Researcher: The target is a MerR family transcriptional regulator from Lachnospiraceae, possibly just one domain of it.

Target sequence: MNRKNYLYSSGEFAKLTGVNKRTLHYYNEIGLFRPEIIGENGYHYYTCFQFTELELILTLRKIGLSIDEIKDYSSRPSDESFTEMMTKNKHPPA

Starting nanobody: QVQLQESGGGLVQAGGSLRLSCAASGRTSSIKIVGWFRKAPGKEREFVAAIRWDGGNTYYADSVKGRFAFSRDNAKNTVYLQMNSLKPEDTAVYYCVASERRYLSITMGAEGQYWGQGTQVTVSS

The predicted pose of the binder on its target:
């Protein structure tokens, strides 16, 4: 589903990504992955632009990066930061 | 280092229209999302609308969808909220918010967020 102007609830986003709602809430609490719109009364909304972001976070966790390492990468403005991070932390290039 | 100035509020009859403006000044190049929240007396502040700066995608609360239209004018560092078919329940102070982060939060004091002073919208029945 690719709706560029659609707001996904936490339940919808969890269903579509296969990540349970508890994990999404935890990631928001620790600042690792936040809904694009954070409202009162537990209203958290995600956008379609966040599917790729979550997928990357999950991949980085799978290859062994800590939460702090992922946060540092996510604050960077460019894709070159990913390659540099992997070189410093994981020795990926031959 | 971003200042936001809202304008365009006022008193209007139910069914009428208003256009809110939010002009940004200062170091605006880092802003990633801009939105509107509103606060009615005796109610919690609530999300109204947001616009992604990159790509211009717009989002609306269900209560205003189809009646409000969010737009921007990059040449003037200004965003607009066109409010049509106004109802008494739309009466509130409307706040413009700009975020340097990839999220927009209703929480006062959220890091990287800037709030305008608010503009009063009053819809009489």
């Amino acid at each position: 589903m690719n709706r560029k102007n659609y707001l996904y609830s936490s339940g919808e986003f969890a269903k579509l990504t296969g990540v349970n709602k508890r994990t999404l809430h935890y990631y928001n609490e620790i600042g690792l992955f936040r809904p694009e719109i954070i409202g009162e009364n537990g209203y958290h909304y995600y956008t379609c632009f966040q599917f790729t972001e979550l997928e990357l976070i999950l991949t980085l966790r799978k290859i062994g990066l800590s939460i702090d390492e992922i946060k540092d990468y996510s604050s960077r403005p460019s894709d070159e930061s990913f390659t540099e991070m992997m070189t410093k932390n994981k020795h990926p290039p031959a | 280092q971003v200042q936001l100035q809202e304008s365009g509020g006022g008193l209007v009859q139910a069914g009428g229209s208003l256009r809110l403006s939010c002009a940004a000044s200062g170091r605006t190049s880092s802003i990633k999302i801009v939105g509107w929240f509103r606060k009615a007396p005796g109610k919690e502040r609530e999300f109204v609308a947001a616009i992604r700066w990159d790509g211009g995608n717009t989002y609306y609360a269900d209560s205003v969808k189809g009646r409000f239209a969010f737009s921007r004018d990059n040449a003037k560092n200004t965003v607009y909220l066109q409010m049509n078919s106004l109802k008494p329940e739309d009466t509130a102070v409307y706040y413009c918010v700009a975020s340097e982060r990839r999220y927009l939060s209703i929480t006062m004091g959220a890091e990287g967020q800037y709030w305008g002073q608010g503009t009063q919208v009053t819809v009489s029945s």

Where does the nanobody sit?

Modeller: Its CDR3 pairs backbone to backbone with the target's strand from Glu36 to Ile38, while CDR2 lies against Lys4 through Leu7 and the helical Phe49. Numbering is sequential along each chain, not by an antibody scheme. All structures and outcomes here are computed predictions, with nothing measured in a lab.

Researcher: What does swapping the binder's Arg52 to Tyr do in CDR2?

Modeller: The modelled interface deteriorates sharply, leaving no reliable pose. Arg52 rests against the target's Phe49 and forms a salt bridge with Glu36, which neutral tyrosine cannot replace.

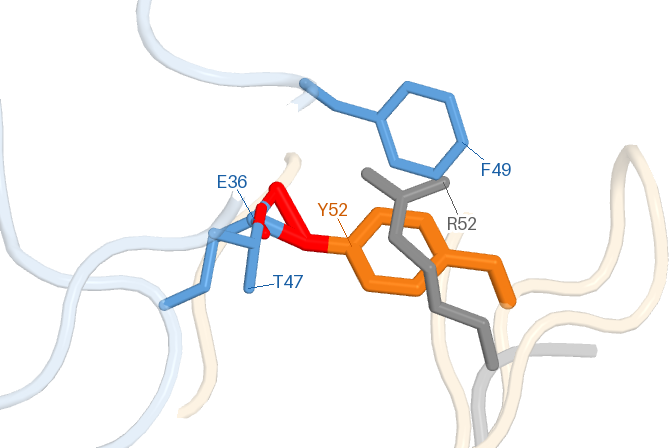
Arg52 to Tyr near Glu36, Thr47 and Phe49, with the old side chain gray, the new orange and target residues blue. Each close-up shows one of several predicted models, with close polar atoms joined by dashes; a bond that most other predictions lack is treated as absent in the text.

Researcher: And Tyr59 to Phe, also in CDR2?

Modeller: The modelled interface deteriorates. Tyr59 hydrogen-bonds to the target's Lys4 backbone and touches Asn5, Tyr6, Leu7 and Thr47. Lacking the hydroxyl, phenylalanine lies against Glu36, Thr47 and Phe49, and the binder's Asn57 and Thr58 lose their hydrogen bonds to Asn5.

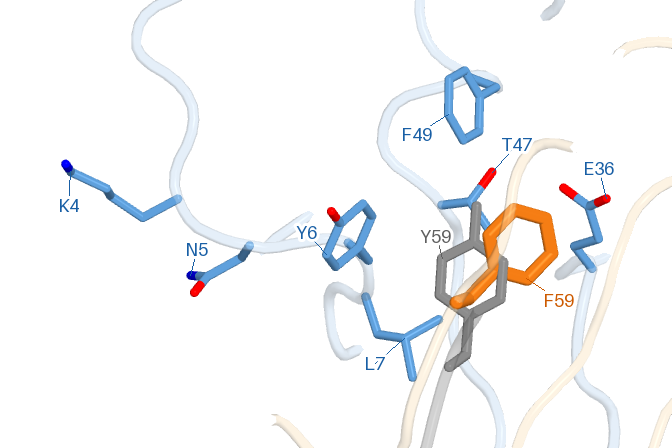
Tyr59 to Phe with target Lys4 through Leu7, Thr47 and Phe49.

Researcher: What about Arg52 to Ile?

Modeller: Here the modelled interface deteriorates badly, with no dependable placement. Isoleucine has neither the reach nor the charge to pair with the target's Glu36.

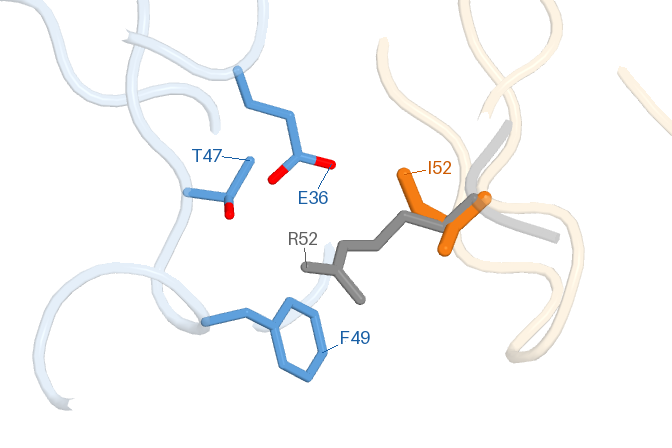
Arg52 to Ile near target Glu36, Thr47 and Phe49.

Researcher: How does Asn57 to Ala fare in CDR2?

Modeller: The modelled interface holds about level, so the parent, our best design so far, stays. Alanine keeps the contact with the target's Phe49 but gives up Lys4 and the hydrogen bond to Asn5, which therefore seem dispensable.

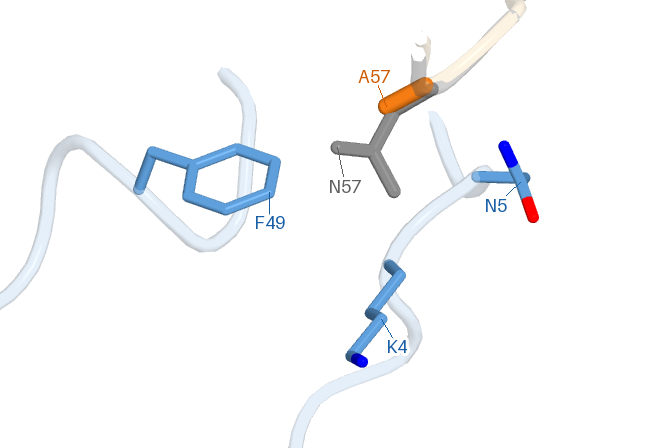
Asn57 to Ala with target Lys4, Asn5 and Phe49.

Researcher: Tyr59 to Pro?

Modeller: The modelled interface deteriorates severely, and no trustworthy pose emerges. Proline cannot supply tyrosine's hydrogen bond to the target's Lys4, and it may distort the binder's backbone.

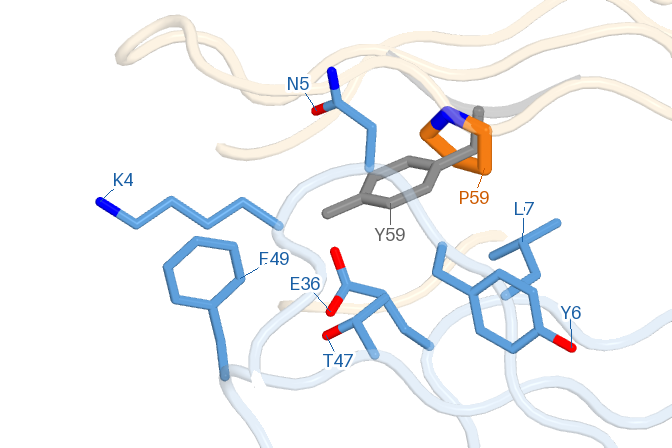
Tyr59 to Pro near target Lys4 through Leu7.

Researcher: Tyr59 to Trp?

Modeller: That variant's modelled interface also deteriorates sharply, without a credible pose. The larger ring may not fit between the target's Leu7 and Thr47.

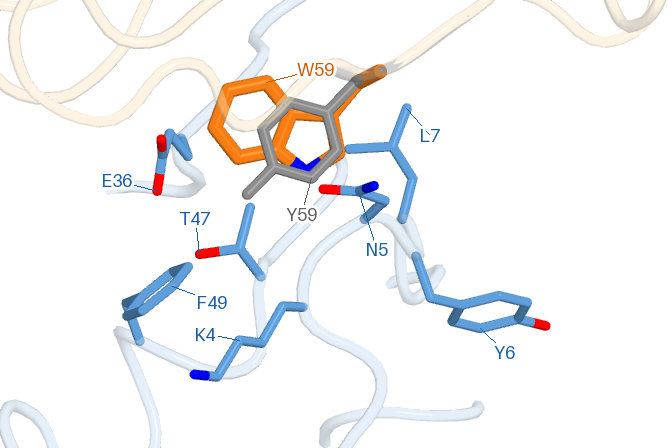
Tyr59 to Trp near target Tyr6, Leu7 and Thr47.

Researcher: In CDR3, what happens with Tyr103 to Lys?

Modeller: The modelled interface deteriorates. Tyrosine lies against the target's Arg34, Glu36 and Ile38, whereas lysine touches only Arg34, a like charge that probably repels it. The binder's Arg52 also packs less closely on Glu36, though Tyr59 gains Ile37.

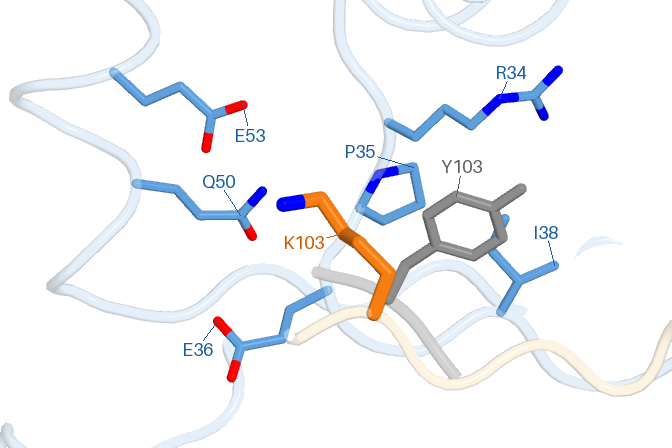
Tyr103 to Lys with target Arg34, Glu36 and Ile38.

Researcher: And Tyr59 to Ala?

Modeller: Again the modelled interface deteriorates. The binder shifts, and alanine meets only the target's Thr47 and Phe49. New contacts, including a salt bridge from the binder's Arg52 to Glu53, apparently fail to offset lost ones, such as the hydrogen bonds to Lys4 and Asn5.

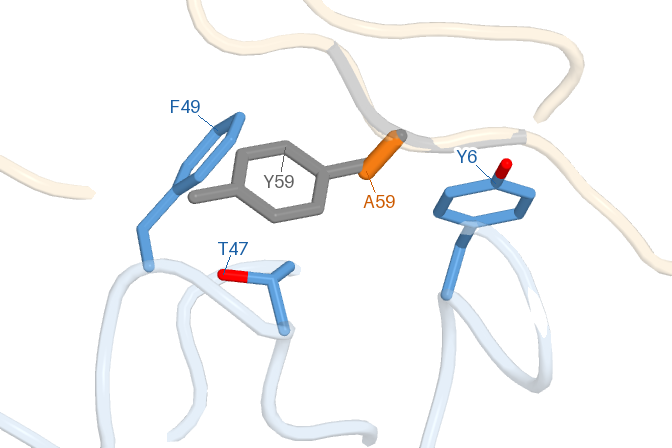
Tyr59 to Ala with target Tyr6, Thr47 and Phe49.

Researcher: What of Arg102 to Ile in CDR3?

Modeller: The modelled interface deteriorates greatly, and the pose becomes uncertain. Arg102 only grazes the target's Glu36, so its contacts don't explain this. Its charge may suit the acidic surroundings.

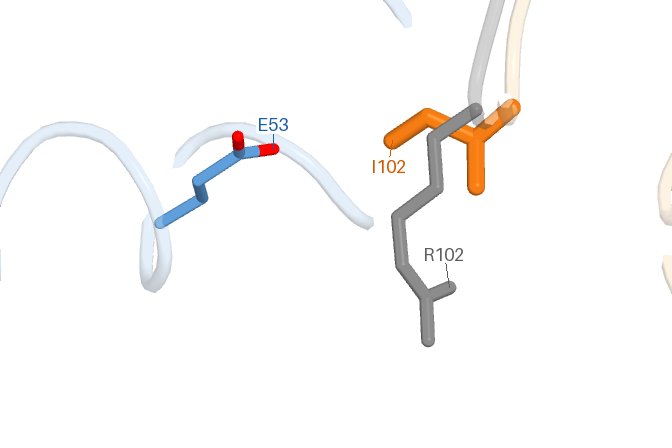
Arg102 to Ile near target Glu53.

Researcher: Tyr59 to Ser?

Modeller: The modelled interface improves, making this variant the parent. Serine touches just the target's Tyr6, and the hydrogen bonds to Asn5 go. Elsewhere on the binder, Arg52 leaves Phe49 and adds a salt bridge to Glu53, Tyr60 meets Tyr6, and Lys65 takes over the hydrogen bond to the Lys4 backbone. A small polar residue may allow this rearrangement, though the contacts don't fully explain why alanine fares differently.

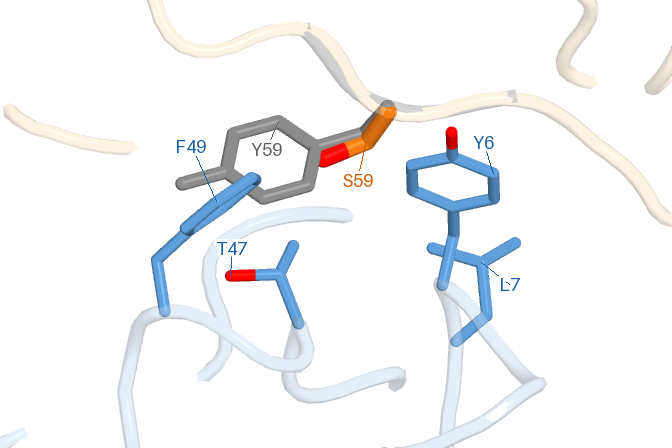
Tyr59 to Ser with target Tyr6, Leu7, Thr47 and Phe49.

Researcher: On that parent, what does Tyr103 to Met do?

Modeller: It leaves the modelled interface essentially unchanged and isn't kept. Methionine loses the target's Glu36 but still covers Arg34 and Ile38, so a ring seems unnecessary.

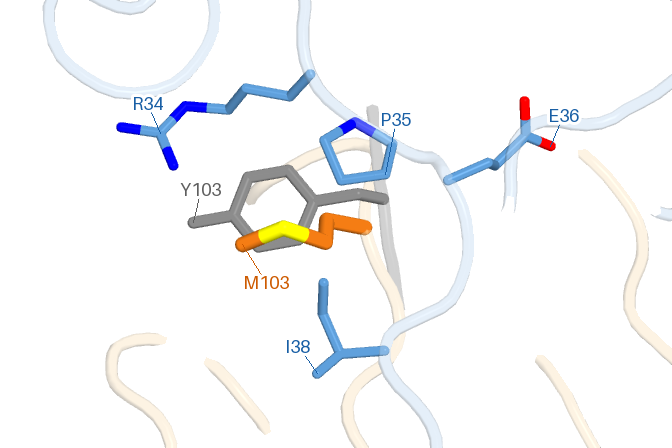
Tyr103 to Met with target Arg34, Glu36 and Ile38.

Researcher: Next door, Leu104 to Glu?

Modeller: The modelled interface deteriorates drastically, with no convincing pose. Leu104 sits against the target's Ile37 while its backbone hydrogen-bonds to Glu36 and Ile38. Glutamate would put a negative charge on a hydrophobic spot near an acid, probably upsetting that pairing.

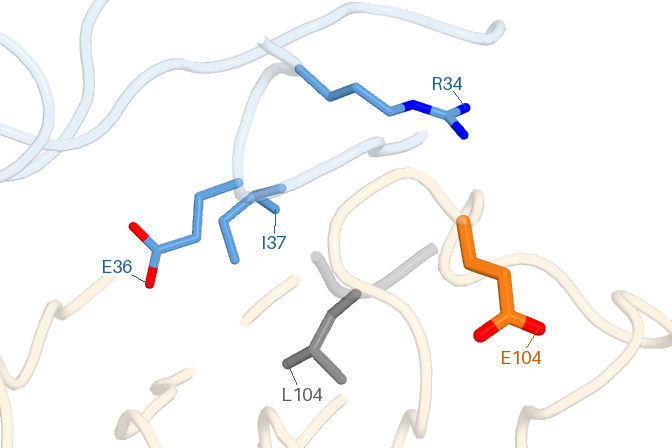
Leu104 to Glu near target Arg34, Glu36 and Ile37.

Researcher: How about Arg52 to Lys?

Modeller: The modelled interface deteriorates sharply. The salt bridges to the target's Glu36 and Glu53 vanish, and lysine merely brushes Glu40. The binder's Ile33 and Ser59 also lose contact. Charge alone seems insufficient, and arginine's long, forked tip may be what spans these acids.

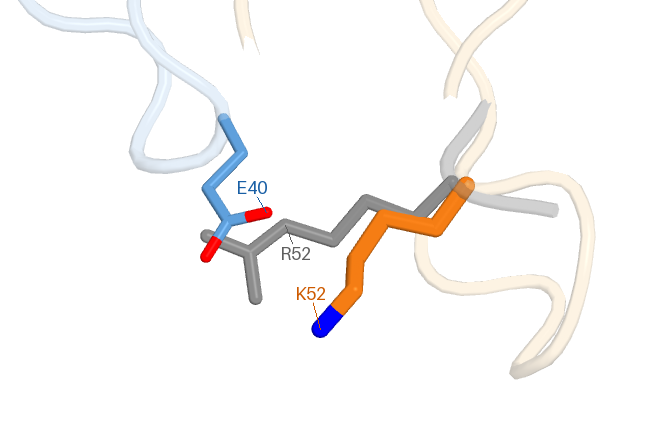
Arg52 to Lys with target Glu40.

Researcher: Ser59 to Arg?

Modeller: By a wide margin, the modelled interface deteriorates, and no pose is reliable. Serine's contact with the target's Tyr6 probably leaves little room for a long, charged side chain.

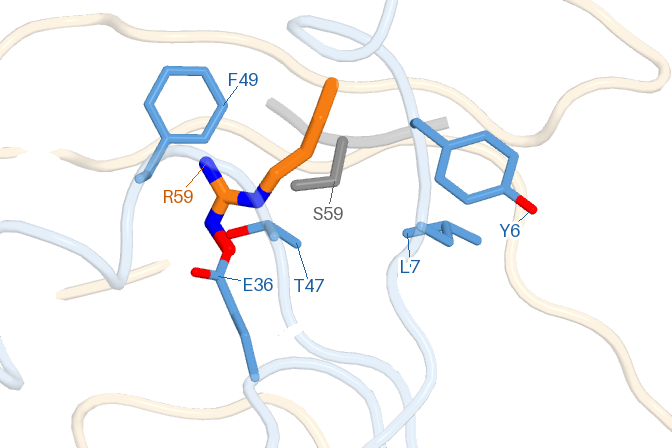
Ser59 to Arg with target Tyr6, Leu7 and Thr47.

Researcher: And its neighbour, Thr58 to Ile?

Modeller: The modelled interface stays much the same, as does the parent. Either residue only skims the target's Tyr6 and Phe49, so little is at stake.

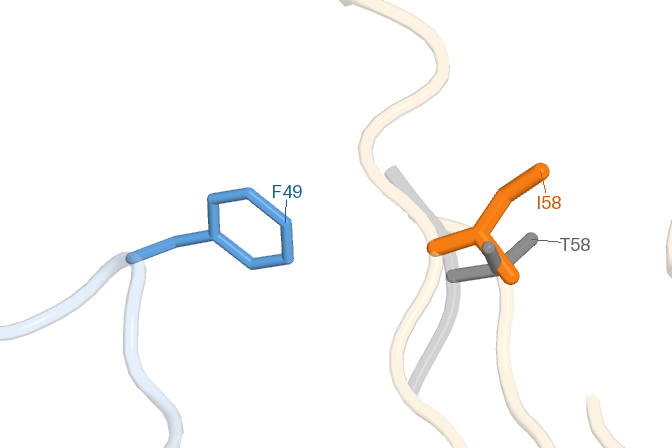
Thr58 to Ile with target Phe49.

Researcher: Back in CDR3, Ser105 to Trp?

Modeller: The modelled interface deteriorates markedly. Serine lies against the target's Ile38, but tryptophan ends up at Asn5 as the binder shifts, and the binder's Ser59 and Lys65 lose their hold on Tyr6 and Lys4. The ring is probably too bulky beside the strand.

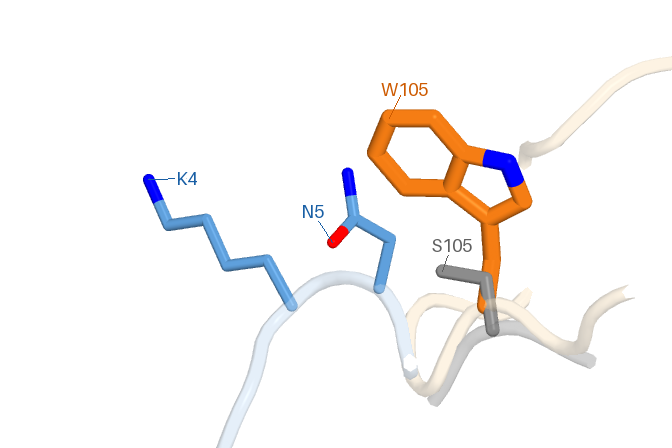
Ser105 to Trp with target Lys4 and Asn5.

Researcher: What does Tyr103 to Gln give?

Modeller: The modelled interface improves, and this becomes the parent. Glutamine gives up the target's Arg34 and Glu36, keeps Ile38, and hydrogen-bonds to the Pro35 backbone. That bond, which tyrosine, methionine and lysine don't make, plausibly explains the gain.

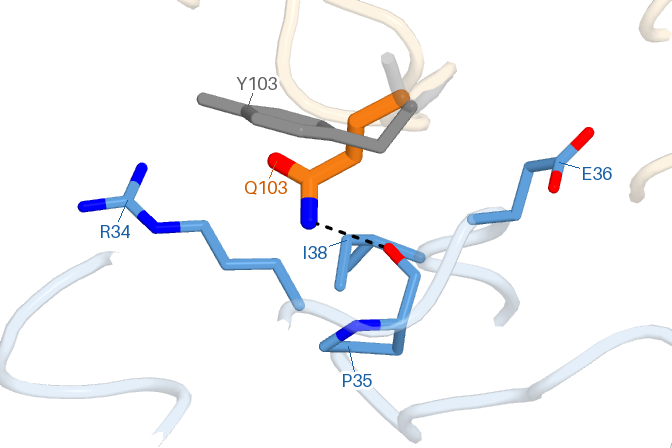
Tyr103 to Gln with target Arg34, Pro35, Glu36 and Ile38.

Researcher: Ser105 to Ile?

Modeller: With this swap the modelled interface deteriorates. Both residues touch the target's Ile38, so the contacts offer no explanation, though bulk may again be unwelcome.

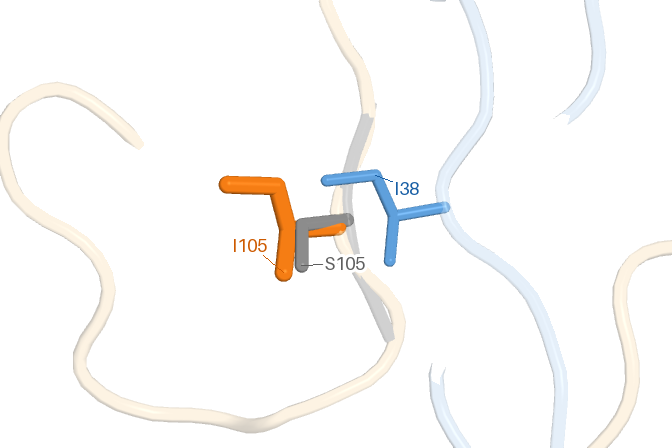
Ser105 to Ile with target Ile38.

Researcher: And Ile106 to Ala, further along CDR3?

Modeller: The modelled interface improves, and the swap is kept. Alanine retains the backbone hydrogen bond to the target's Ile38 and the contact with Gly39, and now reaches Glu40. The binder's framework Arg45 gains a backbone hydrogen bond to Glu40, suggesting that the smaller side chain allows a closer approach. However, the binder's Glu44 replaces its Glu46 in lying close to that like charge, and Ser105 loses Ile38.

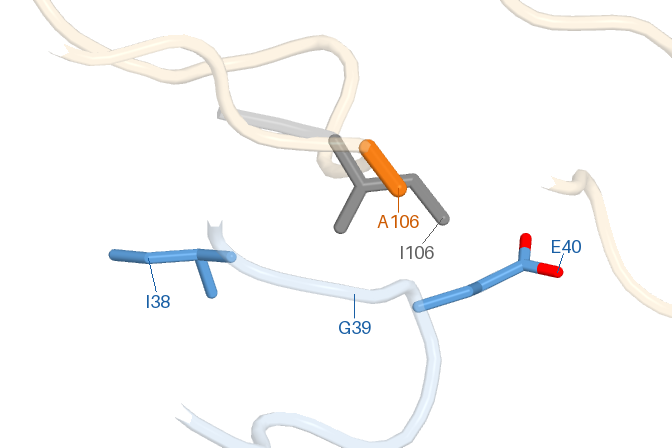
Ile106 to Ala with target Ile38, Gly39 and Glu40.

Researcher: Which design is best overall?

Modeller: The one combining Tyr59 to Ser, Tyr103 to Gln and Ile106 to Ala. Its modelled interface improves greatly on the start and is predicted with confidence.

Final sequence: QVQLQESGGGLVQAGGSLRLSCAASGRTSSIKIVGWFRKAPGKEREFVAAIRWDGGNTSYADSVKGRFAFSRDNAKNTVYLQMNSLKPEDTAVYYCVASERRQLSATMGAEGQYWGQGTQVTVSS

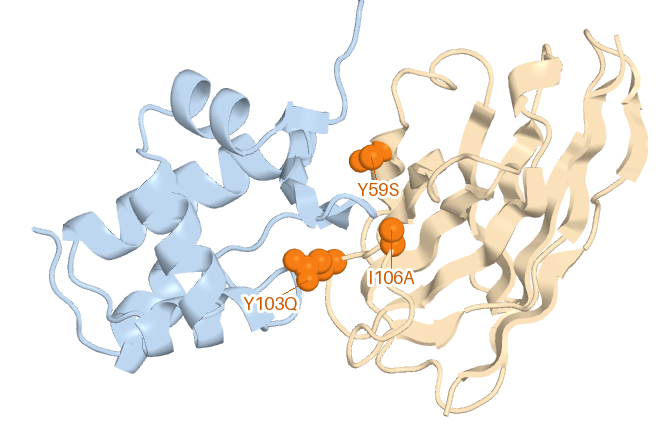
The final complex, with the target pale blue, the binder pale orange and side chains that differ from the start as orange spheres.

Researcher: So what does this target want from a binder?

Modeller: The predictions favor backbone pairing with its Glu36 to Ile38 strand through binder positions 104 and 106. Around that, they favor hydrophobic leucine at 104 against Ile37, small residues at 105 and 106, and glutamine at 103 to reach the Pro35 backbone.

The target's acids are best met by arginines: the binder's Arg52 pairs with Glu36 and Glu53, Arg102 with Glu53, and Arg45 with Glu40. Serine is preferred at 59, with the binder's Tyr60 and Lys65 holding the region from Lys4 to Tyr6. Positions 57 and 58 seem more forgiving.

The predictions argue against replacing Arg52, even with lysine, or making 102 hydrophobic. They also disfavor lysine at 103, an acid at 104, bulk at 105, and proline, tryptophan, arginine, phenylalanine or alanine at 59.